Mutating a nanobody against a bacterial thioredoxin-like protein

The target is a thioredoxin-like fold domain-containing protein from bacteria.

Target sequence: MALFGKKKEEVKTEPTCACNGSTEVFEAEGCCGSAENTVTSIKVLGAGCKSCHEQYENAKKAVADLGLPVEVEYITDMEKVTAYGVMSMPALVVNEKVVSMGKVLKSAEVIKLFGKLGF

Starting nanobody, numbered sequentially rather than by an antibody scheme: QVQLVESGGGLVQAGGSLRLSCAASESLSSLFAMGWFRQAPGPEREFVATIDLGGGPPYYRNSVKGRFTISRDNAKNTVYLQMNNMKPEDTAVYYCAAQRPGDEDEYIPDLYWGQGTQVTVSS

The predicted pose of the binder on its target:
Amino acid sequence: MALFGKKKEEVKTEPTCACNGSTEVFEAEGCCGSAENTVTSIKVLGAGCKSCHEQYENAKKAVADLGLPVEVEYITDMEKVTAYGVMSMPALVVNEKVVSMGKVLKSAEVIKLFGKLGF
Amino acid sequence: QVQLVESGGGLVQAGGSLRLSCAASESLSSLFAMGWFRQAPGPEREFVATIDLGGGPPYYRNSVKGRFTISRDNAKNTVYLQMNNMKPEDTAVYYCAAQRPGDEDEYIPDLYWGQGTQVTVSS
């Protein structure tokens, strides 16, 4: 059950959701959920290029450094890649949302991006 | 803000060809990518083709490979979609899209859409 986000919970960084300065009214979900925002899936989208493989390795390192209990998927099937609407590769998908594309992020930059997203 | 102007849509008979154009309001060198999506009644907006404006290869939806070609003209800030051997299932509103570095967060690019152009393939 997703608790509507009128409660405050342990979201430490200001997420990009509507919580900070929000005037938004929600039926089912408030800002960022009640318990926590956790990473449940991580995918690297790419066509198999050197940059795409580098992003995959960097994402795996970031996950390991954070101790996250998820495995990074490397998606090279172009039908699956394009289903996300990605036009620049490599791309990074977290919890089924595209959060980066067109750049190779080092593991430290991936970690910073997760912090910006509230994870 | 990037503005995108599509042209070249219209009515074509099955087996025919059309070329769509998408002119961008800024240099293509300032963008990450441009591409074409389409939306027919019922299905969601689906990917058709993209071109990596940083020099990477183009990518195509499997159902259009070998029939459609995406290309660019840097001098005109324009991306083209050459559509050959068209089929009735290609009938849709075709949208041009562009991605550029985001103003606030360069890792999360801004996405821009054109207004769409109708393509109709009659049997």

All structures and binding effects here are inferred by computation, not measured.

Q: Is A97D, in the binder's CDR3, likely to be harmful to binding?

A: Yes, likely harmful. Neither the starting design nor the mutant can be placed reliably on the target, so contacts cannot explain the drop. The starting design remains the current lead.

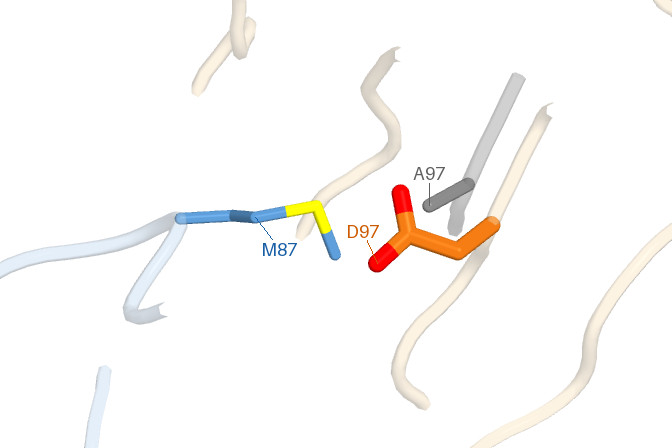
A97D near target M87, with the old side chain gray, the new one orange and the target blue. Only one of the repeated predictions is pictured each time, with dashes for its possible hydrogen bonds; only those that persist from model to model count as bonds in the text.

Q: Could you tell me whether T50P in CDR2, with D105S and Y107W in CDR3, improves the binder's affinity?

A: No, predicted affinity is steady. Adding a proline, removing a charge and enlarging an aromatic ring leave the binding mode uncertain, and none is kept.

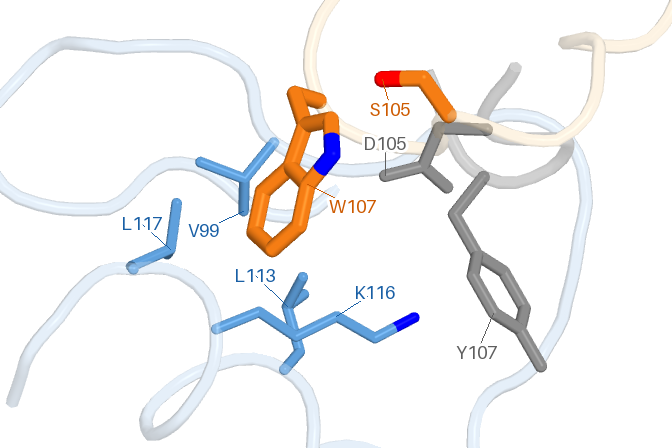
Y107W and D105S near target V99, L113, K116 and L117, with the old binder overlaid on the new pose.

Q: Would Y59L, in CDR2, make the binder better?

A: Probably not; it looks unchanged. Neither the aromatic nor the aliphatic side chain gives a dependable pose, so Y59 stays.

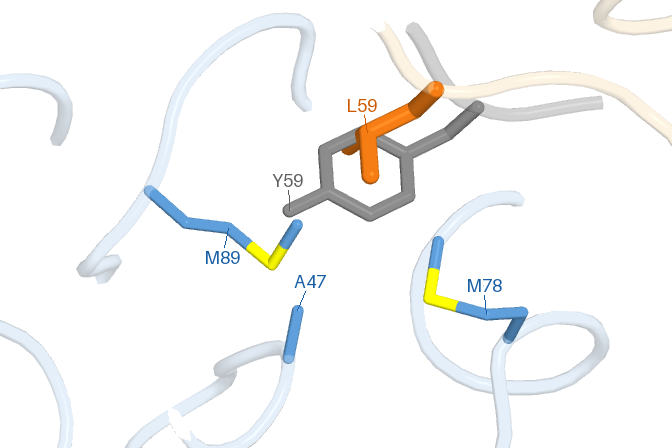
Y59L near target A47, M78 and M89.

Q: Are D52E in CDR2 and Y107R and L111A in CDR3 likely to harm binding?

A: No, likely neutral as a set. The binder's placement is still unresolved, and the mutant is set aside.

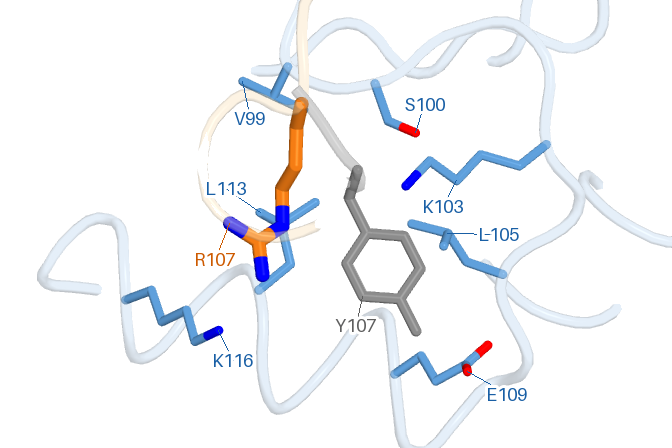
Y107R among target residues including V99, K103, E109 and L113.

Q: Can you tell me whether T50P on its own improves affinity?

A: No, computed affinity holds level. Proline restricts the backbone, but the binder still finds no clear position, and threonine stays.

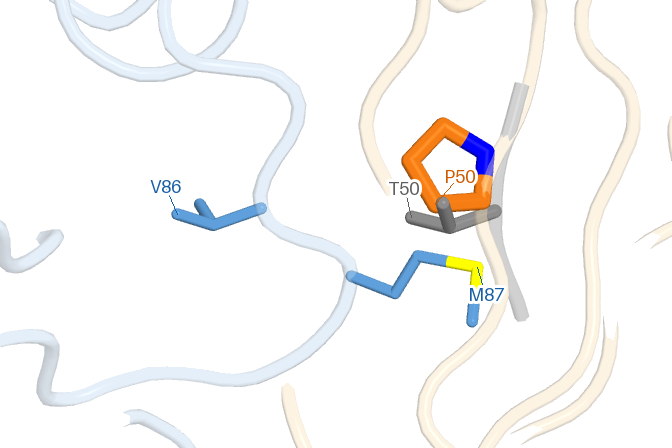
T50P near target V86 and M87, with the old binder overlaid on the new pose.

Q: Would Y59K make the binder better?

A: Probably not; it looks much the same. A positive charge at this CDR2 position does no more than leucine to settle the pose. The current lead is still the starting design.

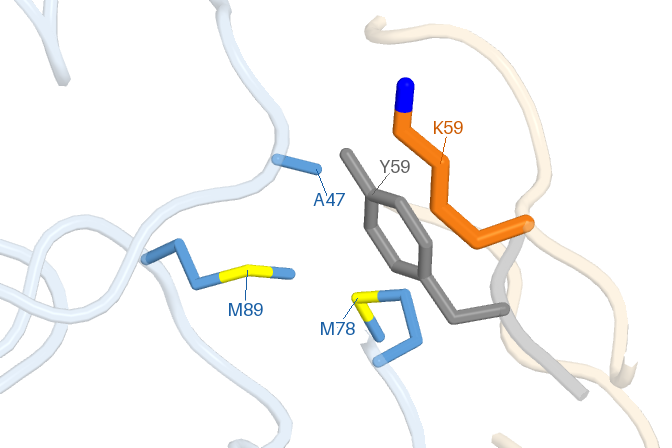
Y59K near target A47, M78 and M89.

Q: Is F32S, in CDR1, likely to be harmful to binding?

A: No, likely beneficial. The binder now takes a credible pose, although S32 itself makes no consistent contact with the target. The bulky phenylalanine may have been in the way, but the contacts do not establish this. The mutant becomes the current lead.

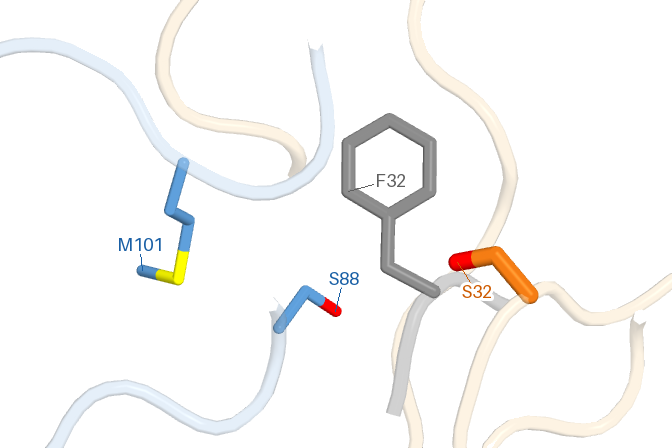
F32S near target S88 and M101.

Q: Would you tell me whether D105L, in CDR3, improves affinity?

A: Yes, predicted affinity improves. The binder gives up a salt bridge to target K112, and its new leucine rests against the target's own L105, suggesting that a hydrophobic contact is worth more here.

Other contacts shift too. Binder S32 takes over from Q99 in hydrogen bonding to target S88, while binder A33 and F37 meet target M87 and T82, respectively. Binder T50 loses its hydrogen bond to the target's M87 backbone, and binder N62 leaves target E79. D105L is kept.

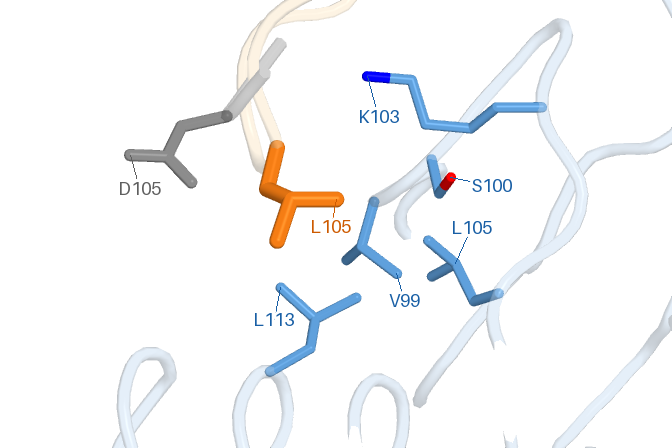
D105L near target V99, K103, L105 and L113, with the old binder overlaid on the new pose.

Q: Would E106L, D110P and L111I, all in CDR3, make the binder better?

A: Probably, yes. Binder residue 106 keeps its backbone hydrogen bond with target V99, and as leucine it extends its packing from target L117 to V99 and L113. That oily patch plausibly suits leucine better than glutamate. Binder residue 110 has no lasting contact in either form, and 111 lies against target G85 and M87 in both. Target M87 also trades packing with binder T50 for Q99. No single mutation can take the credit, and all three join the current lead.

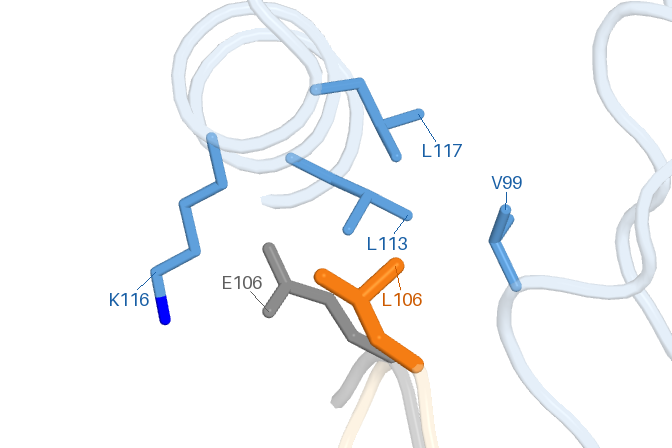
E106L near target V99, L113, K116 and L117.

Q: Is L105Y, in the binder's CDR3, likely to harm binding?

A: Yes, likely harmful. Tyrosine still touches target L105 and L113 but loses K103, and neighbouring binder L106 loses its backbone hydrogen bond with target V99. The larger ring may push the loop out of register. Leucine stays.

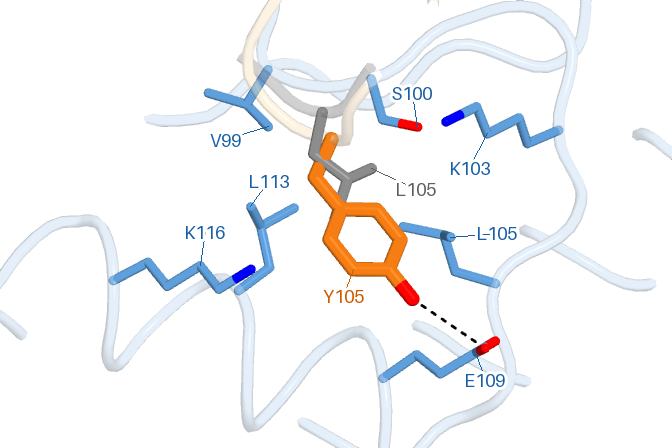
Binder L105Y near target V99, K103, L105 and L113.

Q: Could you say whether G35M, in CDR1, improves affinity?

A: No, modelled affinity drops sharply. Glycine only grazes target M87, and with methionine the binder no longer has a reliable pose. There is probably no room for a long side chain, and G35 stays.

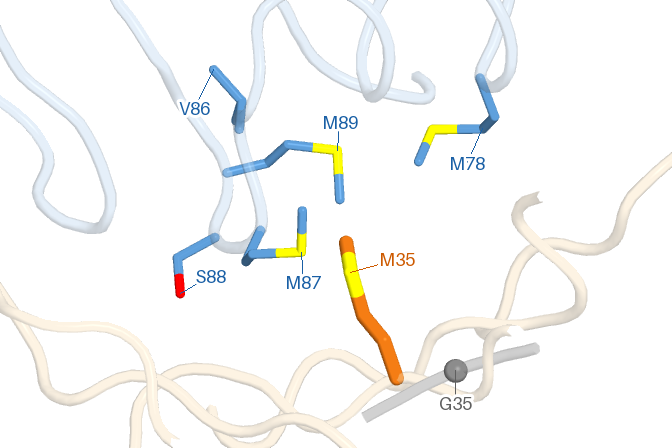
G35M near target M78, V86, M87, S88 and M89.

Q: Would T50L in CDR2 and G102S in CDR3 make the binder better?

A: Probably, yes. Binder T50 only brushes target M78 and M87, whereas leucine sits against M87, a good match for its nonpolar side chain. Binder G102 scarcely reaches target M101 and K103, whereas serine packs against M101 and hydrogen bonds to K103 through its own backbone. Either mutation or both may be responsible, and both are carried forward.

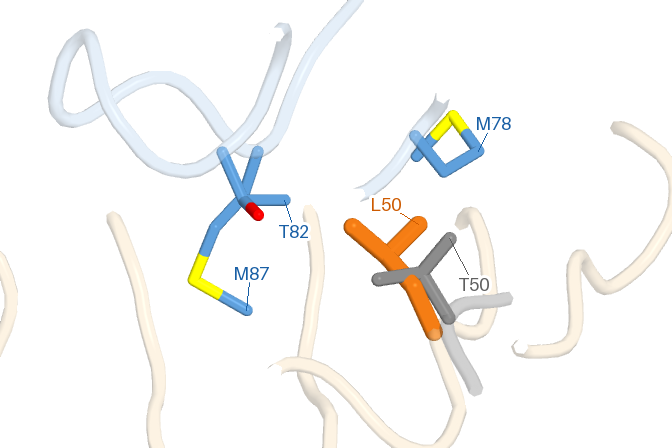
T50L near target M78, T82 and M87.

Q: Are S32R in CDR1 and R100G and I108G in CDR3 likely to harm binding?

A: Yes, likely very harmful. Binder I108 covers target V98, S100 and M101, and glycine gives up nearly all of that. Binder R32 reaches the backbone of target M101 and G102 but lacks serine's hydrogen bond to target S88. R100G removes only a faint contact with target M101.

Binder F47, S102 and L105 also lose interactions with target E79, M101 and L105, respectively. Lost packing is a plausible cause, though the three mutations cannot be separated. None is kept.

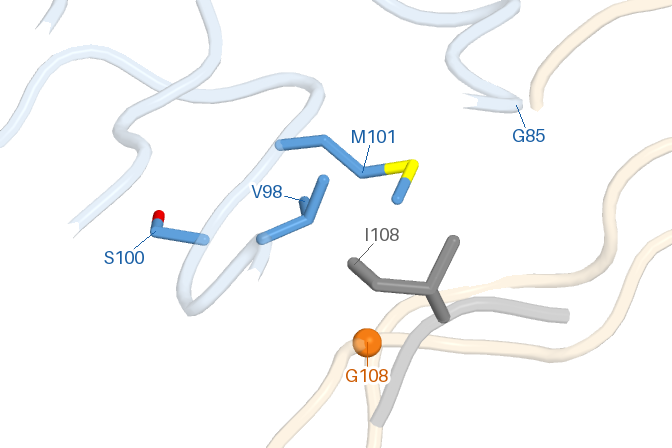
I108G near target G85, V98, S100 and M101.

Q: May I ask whether I111N, in CDR3, improves affinity?

A: No, predicted affinity drops. Asparagine exchanges packing against target G85 and M87 for a hydrogen bond to the G85 backbone. Binder Q99 gains hydrogen bonds to target S88, but binder F47 loses its bond to target E79, and binder S102 comes off target M101. The new polar contacts apparently do not repay the losses, so I111 stays.

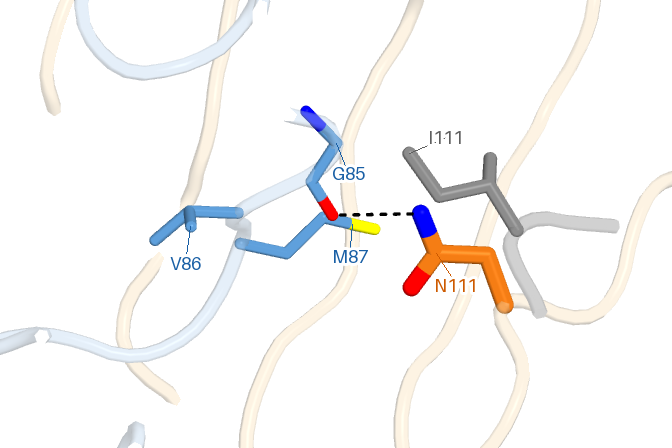
I111N near target G85, V86 and M87.

Q: Would I111L, restoring the original residue, make the binder better?

A: Probably not; it looks unchanged. Leucine covers target G85 and M87 as isoleucine does. This suggests that either hydrophobic shape serves, and that the earlier gain owes more to E106L, D110P or both. The current lead keeps isoleucine.

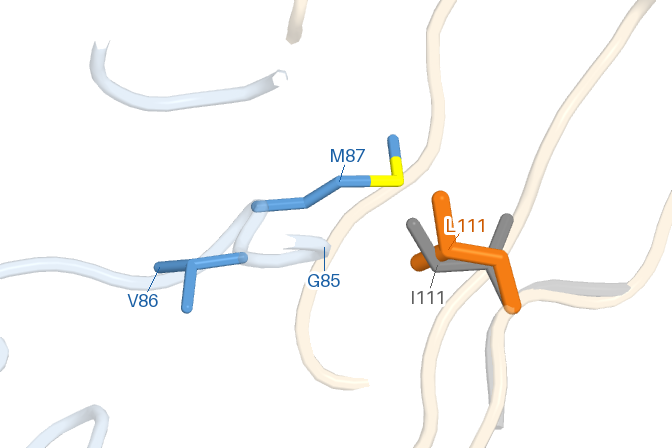
I111L near target G85, V86 and M87.

Q: Is Q99K, in CDR3, likely to be harmful to binding?

A: Yes, likely severely so. Lysine still lies against target M87 and M101 and bonds to the G85 backbone, but misses glutamine's hydrogen bond to the M87 backbone. An amide can both donate and accept hydrogen bonds, while lysine only donates and brings a charge between two methionines, which may explain the cost.

Binder R61 and L105 gain packing against target E79 and K116, but binder F47 and S102 again lose their respective bond to E79 and packing against M101. Q99 stays.

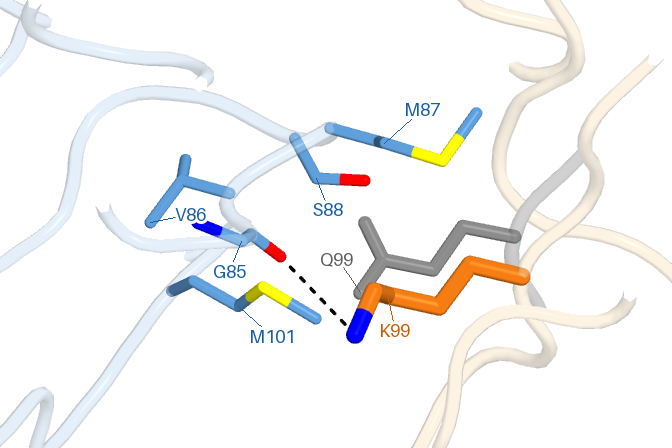
Q99K near target G85, M87, S88 and M101.

Q: Could you tell me whether S32L in CDR1, with S102R and P109V in CDR3, improves affinity?

A: No, expected affinity falls steeply. Binder L32 touches target S88 but cannot replace serine's hydrogen bond, and binder R102 holds neither target M101 nor K103. Binder V109 meets M101 as proline does.

Although binder F37 gains target M87, binder L105 leaves target L105, and the backbone bonds from binder F47 and L106 to target E79 and V99 disappear. The damage cannot be assigned to one mutation, and none is kept.

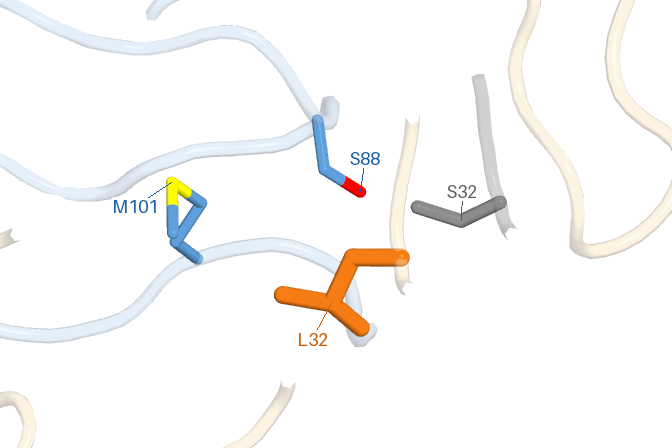
S32L near target S88 and M101.

The best design overall carries F32S, T50L, G102S, D105L, E106L, D110P and L111I. It is predicted to be far better than the start, with a confidently modelled interface.

Final sequence: QVQLVESGGGLVQAGGSLRLSCAASESLSSLSAMGWFRQAPGPEREFVALIDLGGGPPYYRNSVKGRFTISRDNAKNTVYLQMNNMKPEDTAVYYCAAQRPSDELLYIPPIYWGQGTQVTVSS

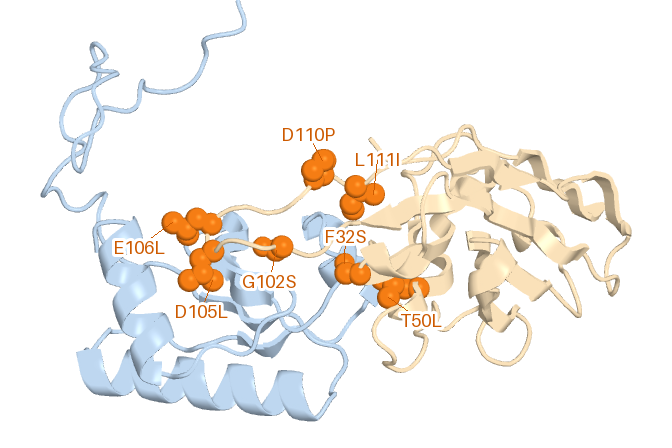
The final complex, with the target pale blue, the binder pale orange and side chains that differ from the start as orange spheres.

Against this target, the predictions favor hydrophobic cover for two methionines. Binder A33, L50, A97 and I111 surround target M87, with leucine serving equally at 111. Binder S102, I108 and P109 meet target M101. Glutamine at binder 99 touches both methionines while bonding to the target backbone.

They also favor leucines at binder 105 and 106 against the patch formed by target V99, L105, L113 and L117, with the backbone hydrogen bond to V99 intact. A small serine at binder 32 suits target S88. In the final model, the binder's aromatic F37, F47 and Y59 cover the surface around target M78 and T82, and binder R61 forms a salt bridge with target E79.

The predictions disfavor a long side chain at binder 35, aspartate at 97, lysine at 99, tyrosine at 105 and asparagine at 111. Large residues at 32 or 102 and glycine at 108 also look best avoided, though that evidence comes mostly from combined mutations.